# Side-chain swaps in a nanobody against a DUF2384 protein

The target was a DUF2384 domain-containing protein from Halieaceae: MNQTAPVRSDEAIVTGALLEAGSELGLTLAELAVAVGVSTASMKNYSRGAALLSSPKALELALGLVRVYRSLYAIVGGNRAQMQHWMRTPNHHLRNEAPSDLVSRYEGLALVNHYLDGMRGRL

The binder began as this nanobody: QWQLVESGGGLVQAGGSLRLSCTASGFTLSNAFTGWYRQTAGNEREWVAFIMRSGSTTYADSVKGRFTISRDNAKNTVYLQMNSLKPEDTAVYYCAALDMDTLLISWGQGTPVTVSS

Folding the sequences together gives this model.
């Protein structure tokens, strides 16, 4: 008896959401690639629809970036210029580093998300 | 309960058209990143089209110019208009949504499409 498992592919929806978050936050494809641990060539293929982000670790990091976008969007009311400025501006509460630099590393991504969670709670 | 329900699949001749619907309950698609993909008989998974929270759309190269994704916020429904259908489009089509508030992903159960030559 042949049995087909239900099809579920978080890969496709997470790949698309990462690309949207990157665009709205003003991150380049190269910066996205570093942040999720893939090559820039791979990220370019994802942006064209030629392939999907597939490794479980890359998918987890991608959702972490989508979370940054979700949180920052809520704080600044969806203002794209303000989100992009914040991402590029060194922040005294974030080790005097720009959030765009921090999200290239796992612990920096976690730090940025923790900070934004605290800011959302103060609103 | 959060649910996605697909409809509109069926059998169609090559060159024909179908319109798939994906209706959400329990959450709002206007605040979600939503898309369609398909699984072919060989179990290959392909993303087809995405619609962003902003309303911007993205298509896979294989369907560009033939398929159109759209969203009706009043009906909480995302559509996939499939024109100029080819036998290669034969697949089970699934919608999925990433809720931007909760970051939870919801899936439909799929709607089969068969394109006969």
């Amino acid at each position: 008896m042949n049995q087909t498992a239900p099809v579920r592919s978080d890969e496709a929806i997470v790949t698309g959401a990462l690309l949207e978050a990157g665009s709205e936050l003003g991150l380049t494809l190269a910066e996205l690639a570093v942040a999720v641990g893939v090559s820039t060539a791979s990220m370019k293929n994802y942006s064209r629809g030629a392939a999907l982000l597939s490794s479980p670790k890359a998918l987890e990091l991608a959702l972490g970036l989508v979370r940054v976008y979700r949180s920052l969007y809520a704080i600044v009311g969806g203002n794209r210029a303000q989100m992009q400025h914040w991402m590029r501006t060194p922040n005294h509460h974030l080790r005097n580093e720009a959030p765009s630099d921090l999200v290239s590393r796992y612990e920096g991504l976690a730090l940025v998300n923790h900070y934004l969670d605290g800011m959302r709670g103060r609103l | 309960q959060w649910q996605l329900v697909e409809s509109g699949g069926g059998l169609v001749q090559a060159g024909g058209s179908l319109r798939l619907s994906c209706t959400a309950s329990g959450f709002t698609l206007s605040n979600a990143f939503t898309g369609w993909y398909r699984q072919t008989a060989g179990n290959e998974r392909e993303w087809v089209a995405f619609i962003m929270r902003s309303g911007s759309t993205t298509y896979a190269d294989s369907v560009k110019g033939r398929f159109t994704i759209s969203r009706d916020n009043a009906k909480n429904t995302v559509y996939l208009q499939m024109n100029s259908l080819k036998p290669e489009d034969t697949a089970v089509y699934y919608c999925a949504a990433l809720d931007m508030d909760t970051l939870l992903i919801s899936w439909g159960q799929g709607t089969p499409v068969t394109v006969s030559s």

The site was largely helical. Binder Phe33 in CDR1 and Phe50 in CDR2 lay against the target's stretch from Ala12 to Glu20, CDR2 and CDR3 reached target Arg67 to Tyr73, and framework residues gathered around target Ser9. Numbering runs sequentially along each chain and follows no antibody scheme.

All structures here were predicted, and every effect reflects a computed assessment of the interface rather than a measurement. Each candidate was built on the running best and compared with it.

## Phe33Trp/Met52Tyr/Arg53Phe/Leu103Ile

Binder Phe33 touched target Ile13, Gly16, Ala17 and Glu20, Met52 met Glu20, Arg53 hydrogen-bonded to Tyr69, and Leu103 rested on Arg67. The candidate scored below the starting design and was dropped. In a shifted pose, Trp33 gained a hydrogen bond to target Glu20, Phe53 lacked the one to Tyr69, and Ile103 moved to Leu63. No single swap could be blamed.

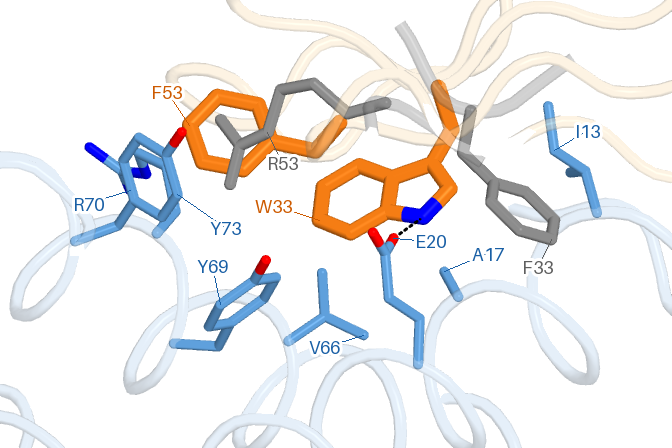
Phe33Trp and Arg53Phe, old side chains gray and new ones orange, with target residues including Ile13, Glu20 and Tyr69 in blue. Dashes in these pictures mark polar contacts in a single prediction; the discussion ignores those that don't recur across predictions.

## Phe33Leu/Phe50Val/Leu103Val/Ile105Leu

Both binder phenylalanines covered target Ile13 and Gly16, while Leu103 met Arg67 and Ile105 met Asp10 and Ile13. Predicted binding was greatly reduced. Neither Leu33 nor Val50 reached target Ile13, so thinner packing on that helix may have contributed, although the swaps were not separated.

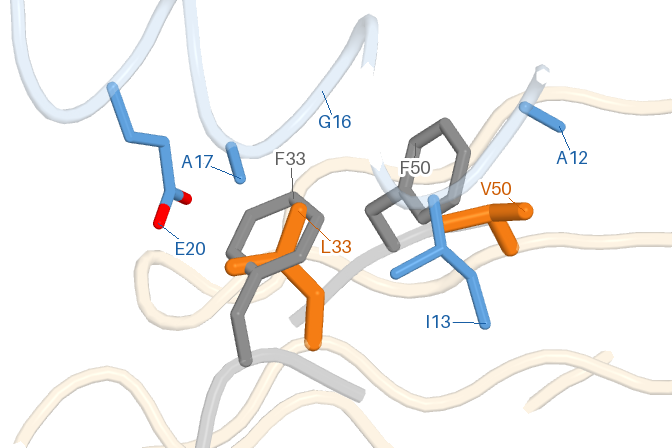
Phe33Leu and Phe50Val beside target Ala12, Ile13, Gly16, Ala17 and Glu20.

## Phe50Leu

Binder Phe50 sat on target Ala12, Ile13 and Gly16. Leucine was predicted to be helpful and entered the running best. It kept Ala12 and Ile13 as the binder resettled, adding hydrogen bonds from Arg53 to target Tyr73 and from the Ser54 backbone to target Glu20. The benefit may have come from this repositioning.

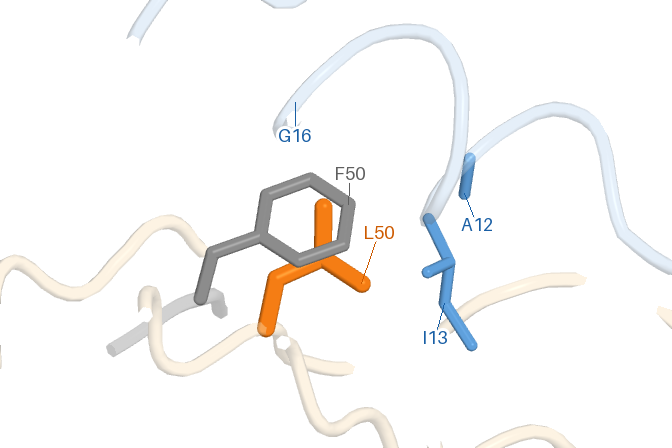
Phe50Leu with target Ala12, Ile13 and Gly16.

## Arg53Val/Met100Leu/Thr102Ser/Ile105Ala

Binder Arg53 now hydrogen-bonded to target Tyr69 and Tyr73, and Met100 touched both tyrosines and Arg70. Thr102 had no steady partner, and Ile105 met target Asp10. This candidate scored above the running best and replaced it.

Val53 lay against both tyrosines, and the backbones of Leu100 and Ala105 hydrogen-bonded to target Arg70 and Val7, respectively. More compact side chains may have allowed a better seating, but the credit belonged to the set.

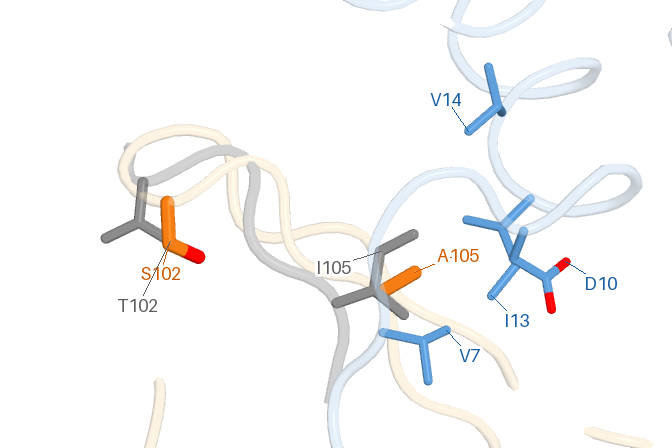
Ile105Ala and Thr102Ser near target Val7, Asp10, Ile13 and Val14.

## Ser56His

In CDR2, Ser56 hydrogen-bonded to target Glu20 and touched Glu24. With histidine, predicted binding was essentially unchanged, and serine stayed. His56 made the same contacts, suggesting that either polar side chain could fill the role.

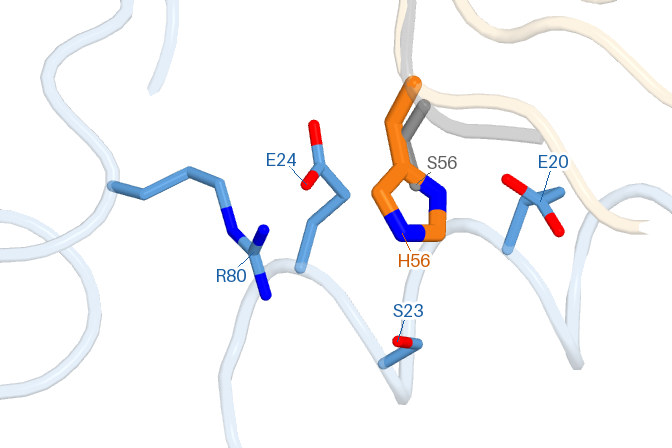
Ser56His with target Glu20, Ser23, Glu24 and Arg80.

## Leu50Tyr

By this point binder Leu50 lay against target Gly16 and Glu20. Predicted affinity was higher with tyrosine, which was carried forward. Tyr50 kept those partners, while a change of pose brought binder Thr58 against Glu20. Glycine leaves room on a helix for a ring, but that alone could not explain the gain, since leucine had earlier beaten phenylalanine here.

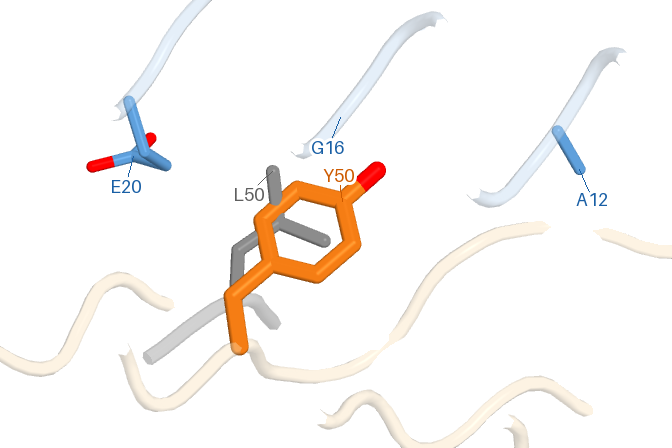
Leu50Tyr beside target Ala12, Gly16 and Glu20.

## Gly35Ala/Val53Trp/Ser54Arg/Leu100Phe

Binder Gly35 grazed target Ile13. Val53, Ser54 and Leu100 shared the target patch of Tyr69, Arg70 and Tyr73, with Ser54 also hydrogen-bonding to Glu24. The candidate scored far below the running best. Trp53 hardly reached Tyr69, and Arg54 bonded to Tyr73 instead of Glu24. Every swap added bulk, which together may have pushed the binder out of position.

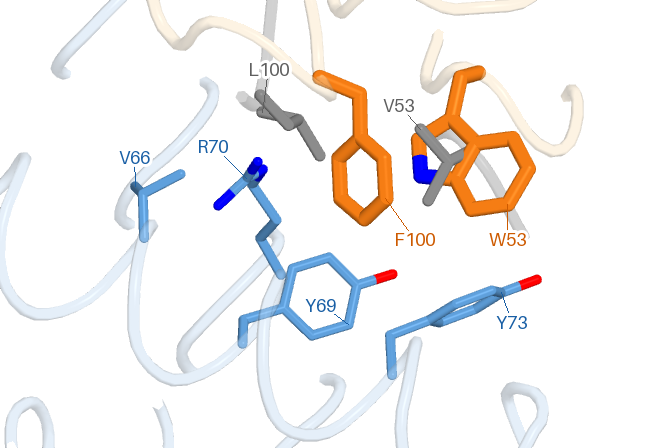
Leu100Phe and Val53Trp with target Val66, Tyr69, Arg70 and Tyr73.

## Leu98Ile

Leu98 in CDR3 rested against target Leu63. Its isomer was predicted to be very harmful. Ile98 met target Ile13 and Val14 instead, and binder Leu100 lost touch with Tyr69. Isoleucine branches closer to the backbone, so shape probably mattered here in addition to hydrophobicity.

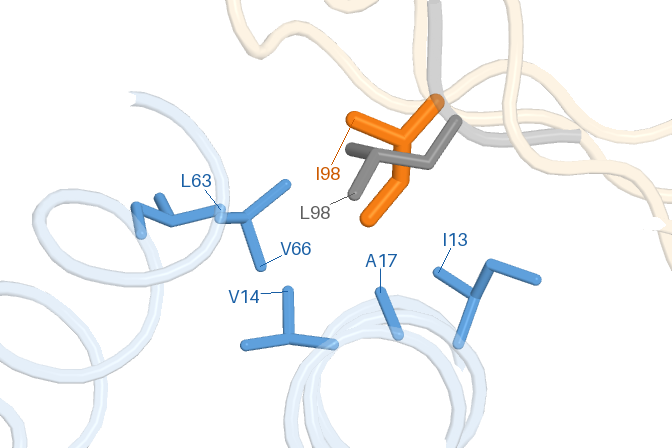
Leu98Ile among target Ile13, Val14, Ala17, Leu63 and Val66.

## Leu98Lys

The same binder leucine, the partner of target Leu63, next became lysine. Predicted affinity was far lower, and the binder could not be placed reliably. A plausible cause was the cost of burying a charge among nonpolar side chains.

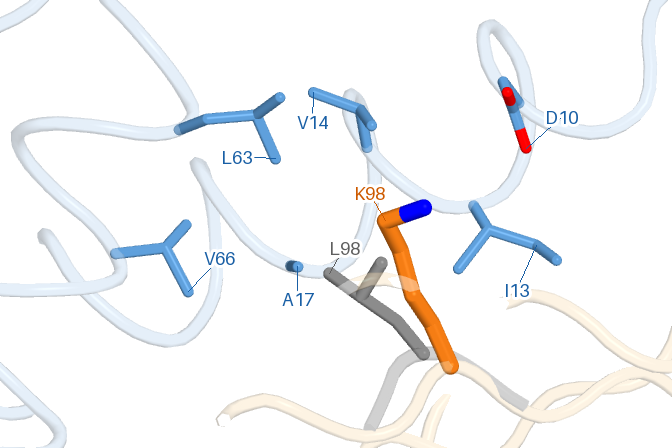
Leu98Lys with target residues including Asp10, Ile13, Val14 and Leu63.

## Ala105Asn

Ala105 in CDR3 only brushed target Asp10 and Ile13. Asparagine was predicted to be harmless but was not adopted. It settled against Ile13, and its lack of effect suggested a position with room to spare.

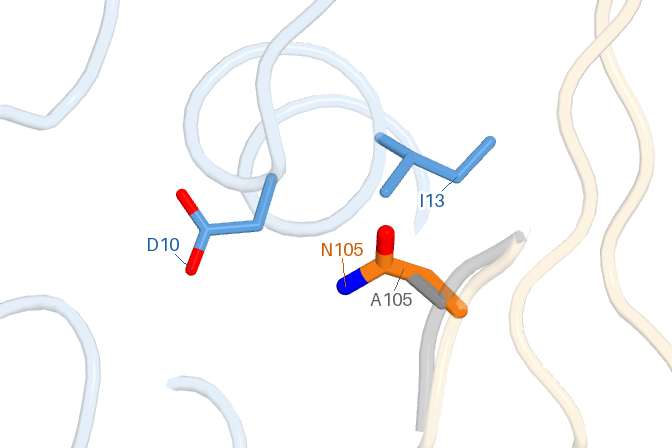
Ala105Asn next to target Asp10 and Ile13.

## Tyr50Phe

This swap removed the hydroxyl from binder Tyr50, which lay on target Gly16 and Glu20. Predicted binding was sharply reduced. Phe50 spread onto target Ile13 and Ala17, while binder Phe33 left Ile13, Gly16 and Glu20 for Val66 and Tyr69. The hydroxyl had shown no hydrogen bond to the target, so it may have acted by keeping its ring out of Phe33's place.

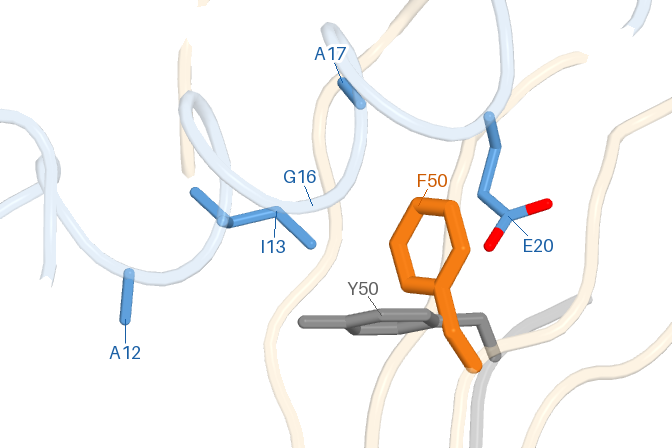
Tyr50Phe with target Ala12, Ile13, Gly16, Ala17 and Glu20.

## Phe33Val

Binder Phe33 spanned target Ile13, Gly16, Ala17 and Glu20. The valine candidate scored far below the running best. Only the Ala17 contact survived, probably because valine was too short to cover successive turns of the helix.

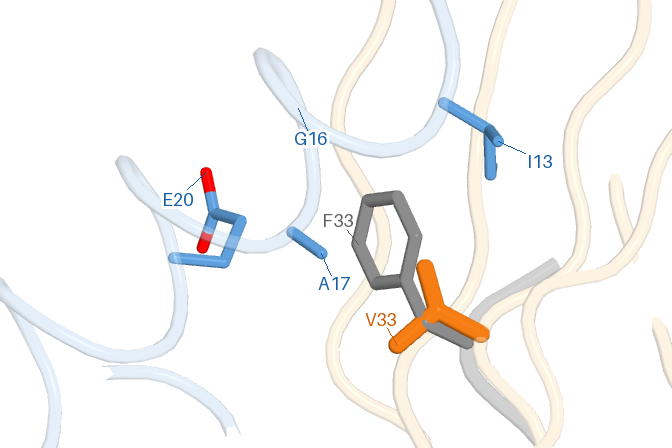
Phe33Val beside target Ile13, Gly16, Ala17 and Glu20.

## Phe33Met/Ala96Lys/Leu98Val/Leu100Ile

Binder Phe33 covered that same stretch, Ala96 touched target Ile13, Leu98 met Leu63, and Leu100 met Tyr69 and Arg70. Predicted affinity was much lower, and no trustworthy pose emerged. Reshaping several nonpolar contacts while adding a charge may have disrupted the core of the interface, though individual effects could not be separated.

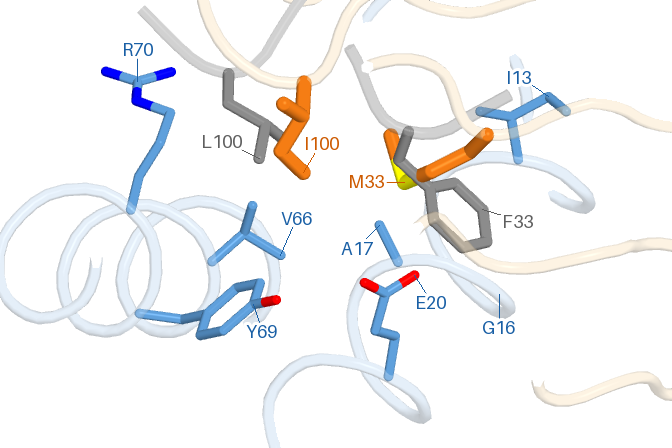
Phe33Met and Leu100Ile with target residues including Ile13, Glu20, Tyr69 and Arg70.

## Ser56Tyr

In the current pose, binder Ser56 only skimmed target Glu24 and Arg80. Tyrosine scored about level with it and was not kept. The ring made only glancing contact with those residues and Glu20, as might be expected at the rim of an interface.

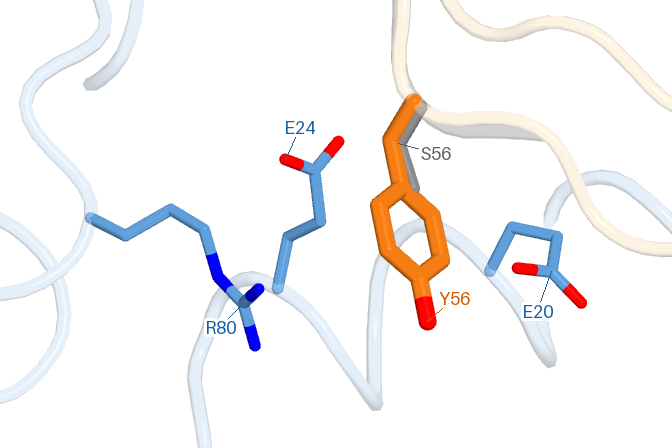
Ser56Tyr near target Glu20, Glu24 and Arg80.

## Leu98Trp

Tryptophan replaced binder Leu98, the neighbor of target Leu63. The swap was predicted to be severely harmful and left the binder without a dependable placement. The double ring was probably too large for the space that leucine filled.

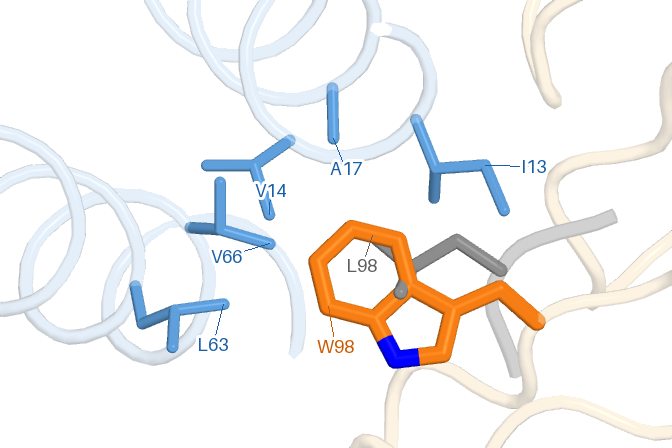
Leu98Trp with target Ile13, Val14, Ala17, Leu63 and Val66.

## Asp101Lys

Asp101 in CDR3 formed salt bridges with target Arg70 and Arg120. Reversing its charge left predicted binding about unchanged, and aspartate remained. Lys101 lost the bridges but hydrogen-bonded to Arg70 through its backbone. Salt bridges compete with hydration, which may be why these seemed to add little.

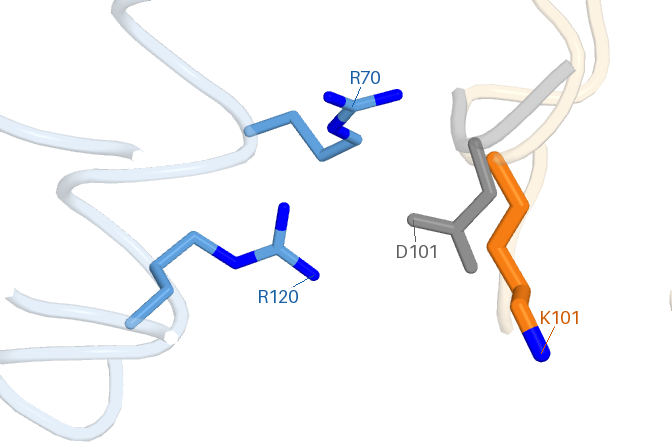
Asp101Lys with target Arg70 and Arg120.

## Thr58Tyr

Thr58 in CDR2 lay against target Glu20 and hydrogen-bonded to it. With tyrosine, predicted affinity was far lower. Tyr58 still touched Glu20 but bonded to Glu24, and CDR3 lost its packing against target Tyr69 and its salt bridge to Arg70. Threonine's shorter reach probably put the hydroxyl where this pose needed it.

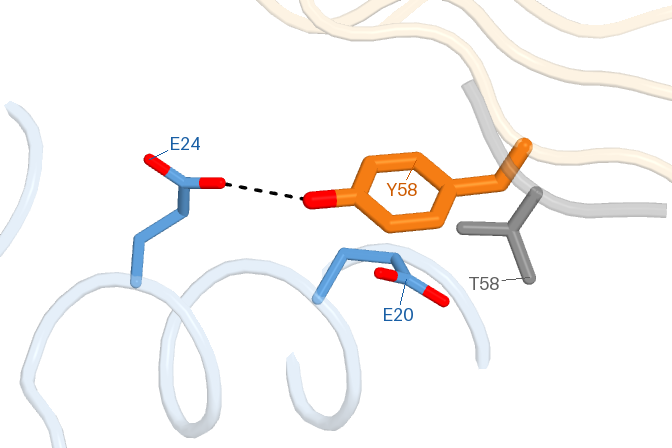
Thr58Tyr beside target Glu20 and Glu24.

## Leu100Met

Binder Leu100 touched target Tyr69 and Arg70. Restoring the original methionine was predicted to be harmless, and leucine was retained. Met100 kept both partners and added Val66, so either flexible, nonpolar chain seemed adequate. Binder Asp101 lost its bridge to Arg70 at no evident cost.

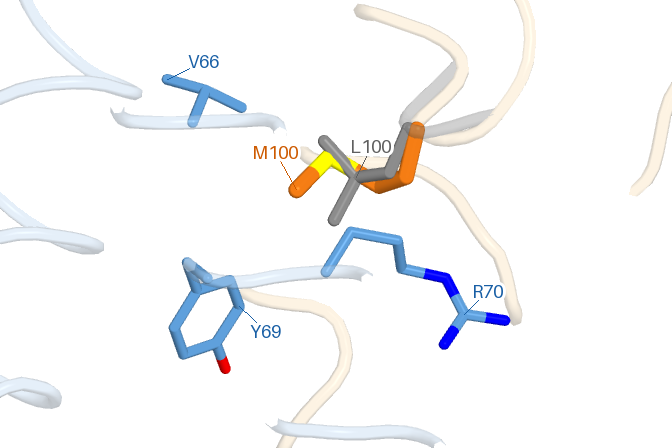
Leu100Met with target Val66, Tyr69 and Arg70.

## Ser54Met

Ser54 in CDR2 hydrogen-bonded to target Glu24 and touched Tyr73. Methionine greatly reduced predicted binding. It reached target Tyr69, Tyr73, Gly78 and Met83 but could not donate a hydrogen bond to Glu24. The wider contact apparently did not make up for losing a small polar residue.

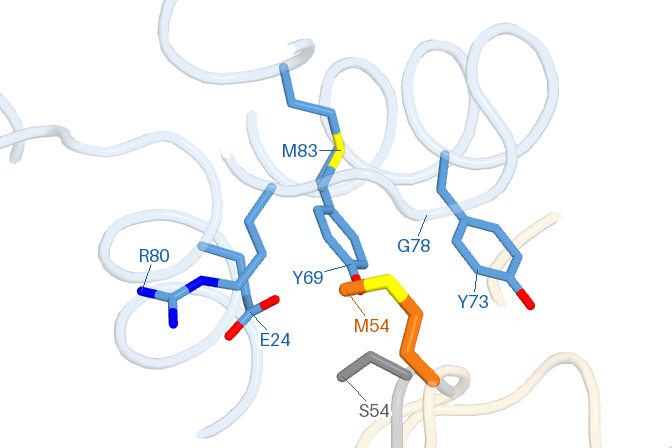
Ser54Met with target residues including Glu24, Tyr69, Tyr73 and Met83.

## The final design

The overall best was the candidate that introduced Leu50Tyr: QWQLVESGGGLVQAGGSLRLSCTASGFTLSNAFTGWYRQTAGNEREWVAYIMVSGSTTYADSVKGRFTISRDNAKNTVYLQMNSLKPEDTAVYYCAALDLDSLLASWGQGTPVTVSS

It carried Phe50Tyr/Arg53Val/Met100Leu/Thr102Ser/Ile105Ala relative to the starting design and scored far above it, with a confidently predicted interface.

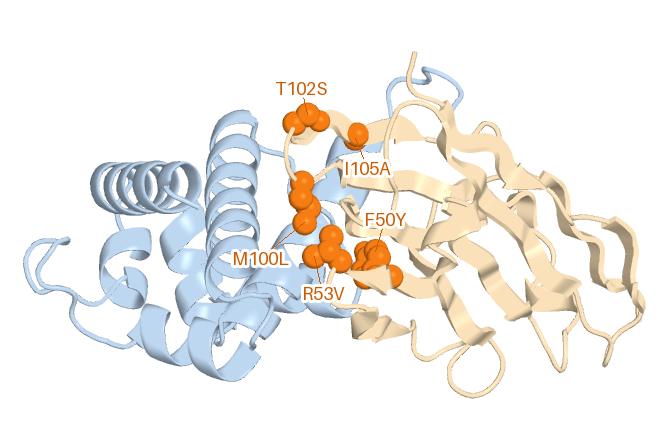
The whole final complex, with the target pale blue, the binder pale orange and side chains that differ from the start as orange spheres.

## What this target wants from a binder

The predictions favored aromatic cover for the target helix from Ile13 to Glu20, supplied by binder Phe33 and Tyr50. In the final setting, position 50 needed tyrosine, with phenylalanine a poor substitute. Against target Leu63, they favored leucine at binder position 98 over isoleucine, lysine or tryptophan. Beside the target's acidic residues they favored short hydroxyl-bearing side chains, with Ser54 bonding to Glu24 and Thr58 to Glu20.

Binder Val53 and Leu100 gave nonpolar contact around target Tyr69, although they arrived in a group and methionine served about as well at 100. Framework Tyr37 and Trp107 hydrogen-bonded to the target backbone but were never varied. Binder positions 56, 101 and 105 tolerated the single swaps tried.

The predictions argued against shrinking Phe33 to valine, removing the Tyr50 hydroxyl, altering the shape or charge of Leu98, and placing bulky residues at 54 or 58, even where these touched more of the target.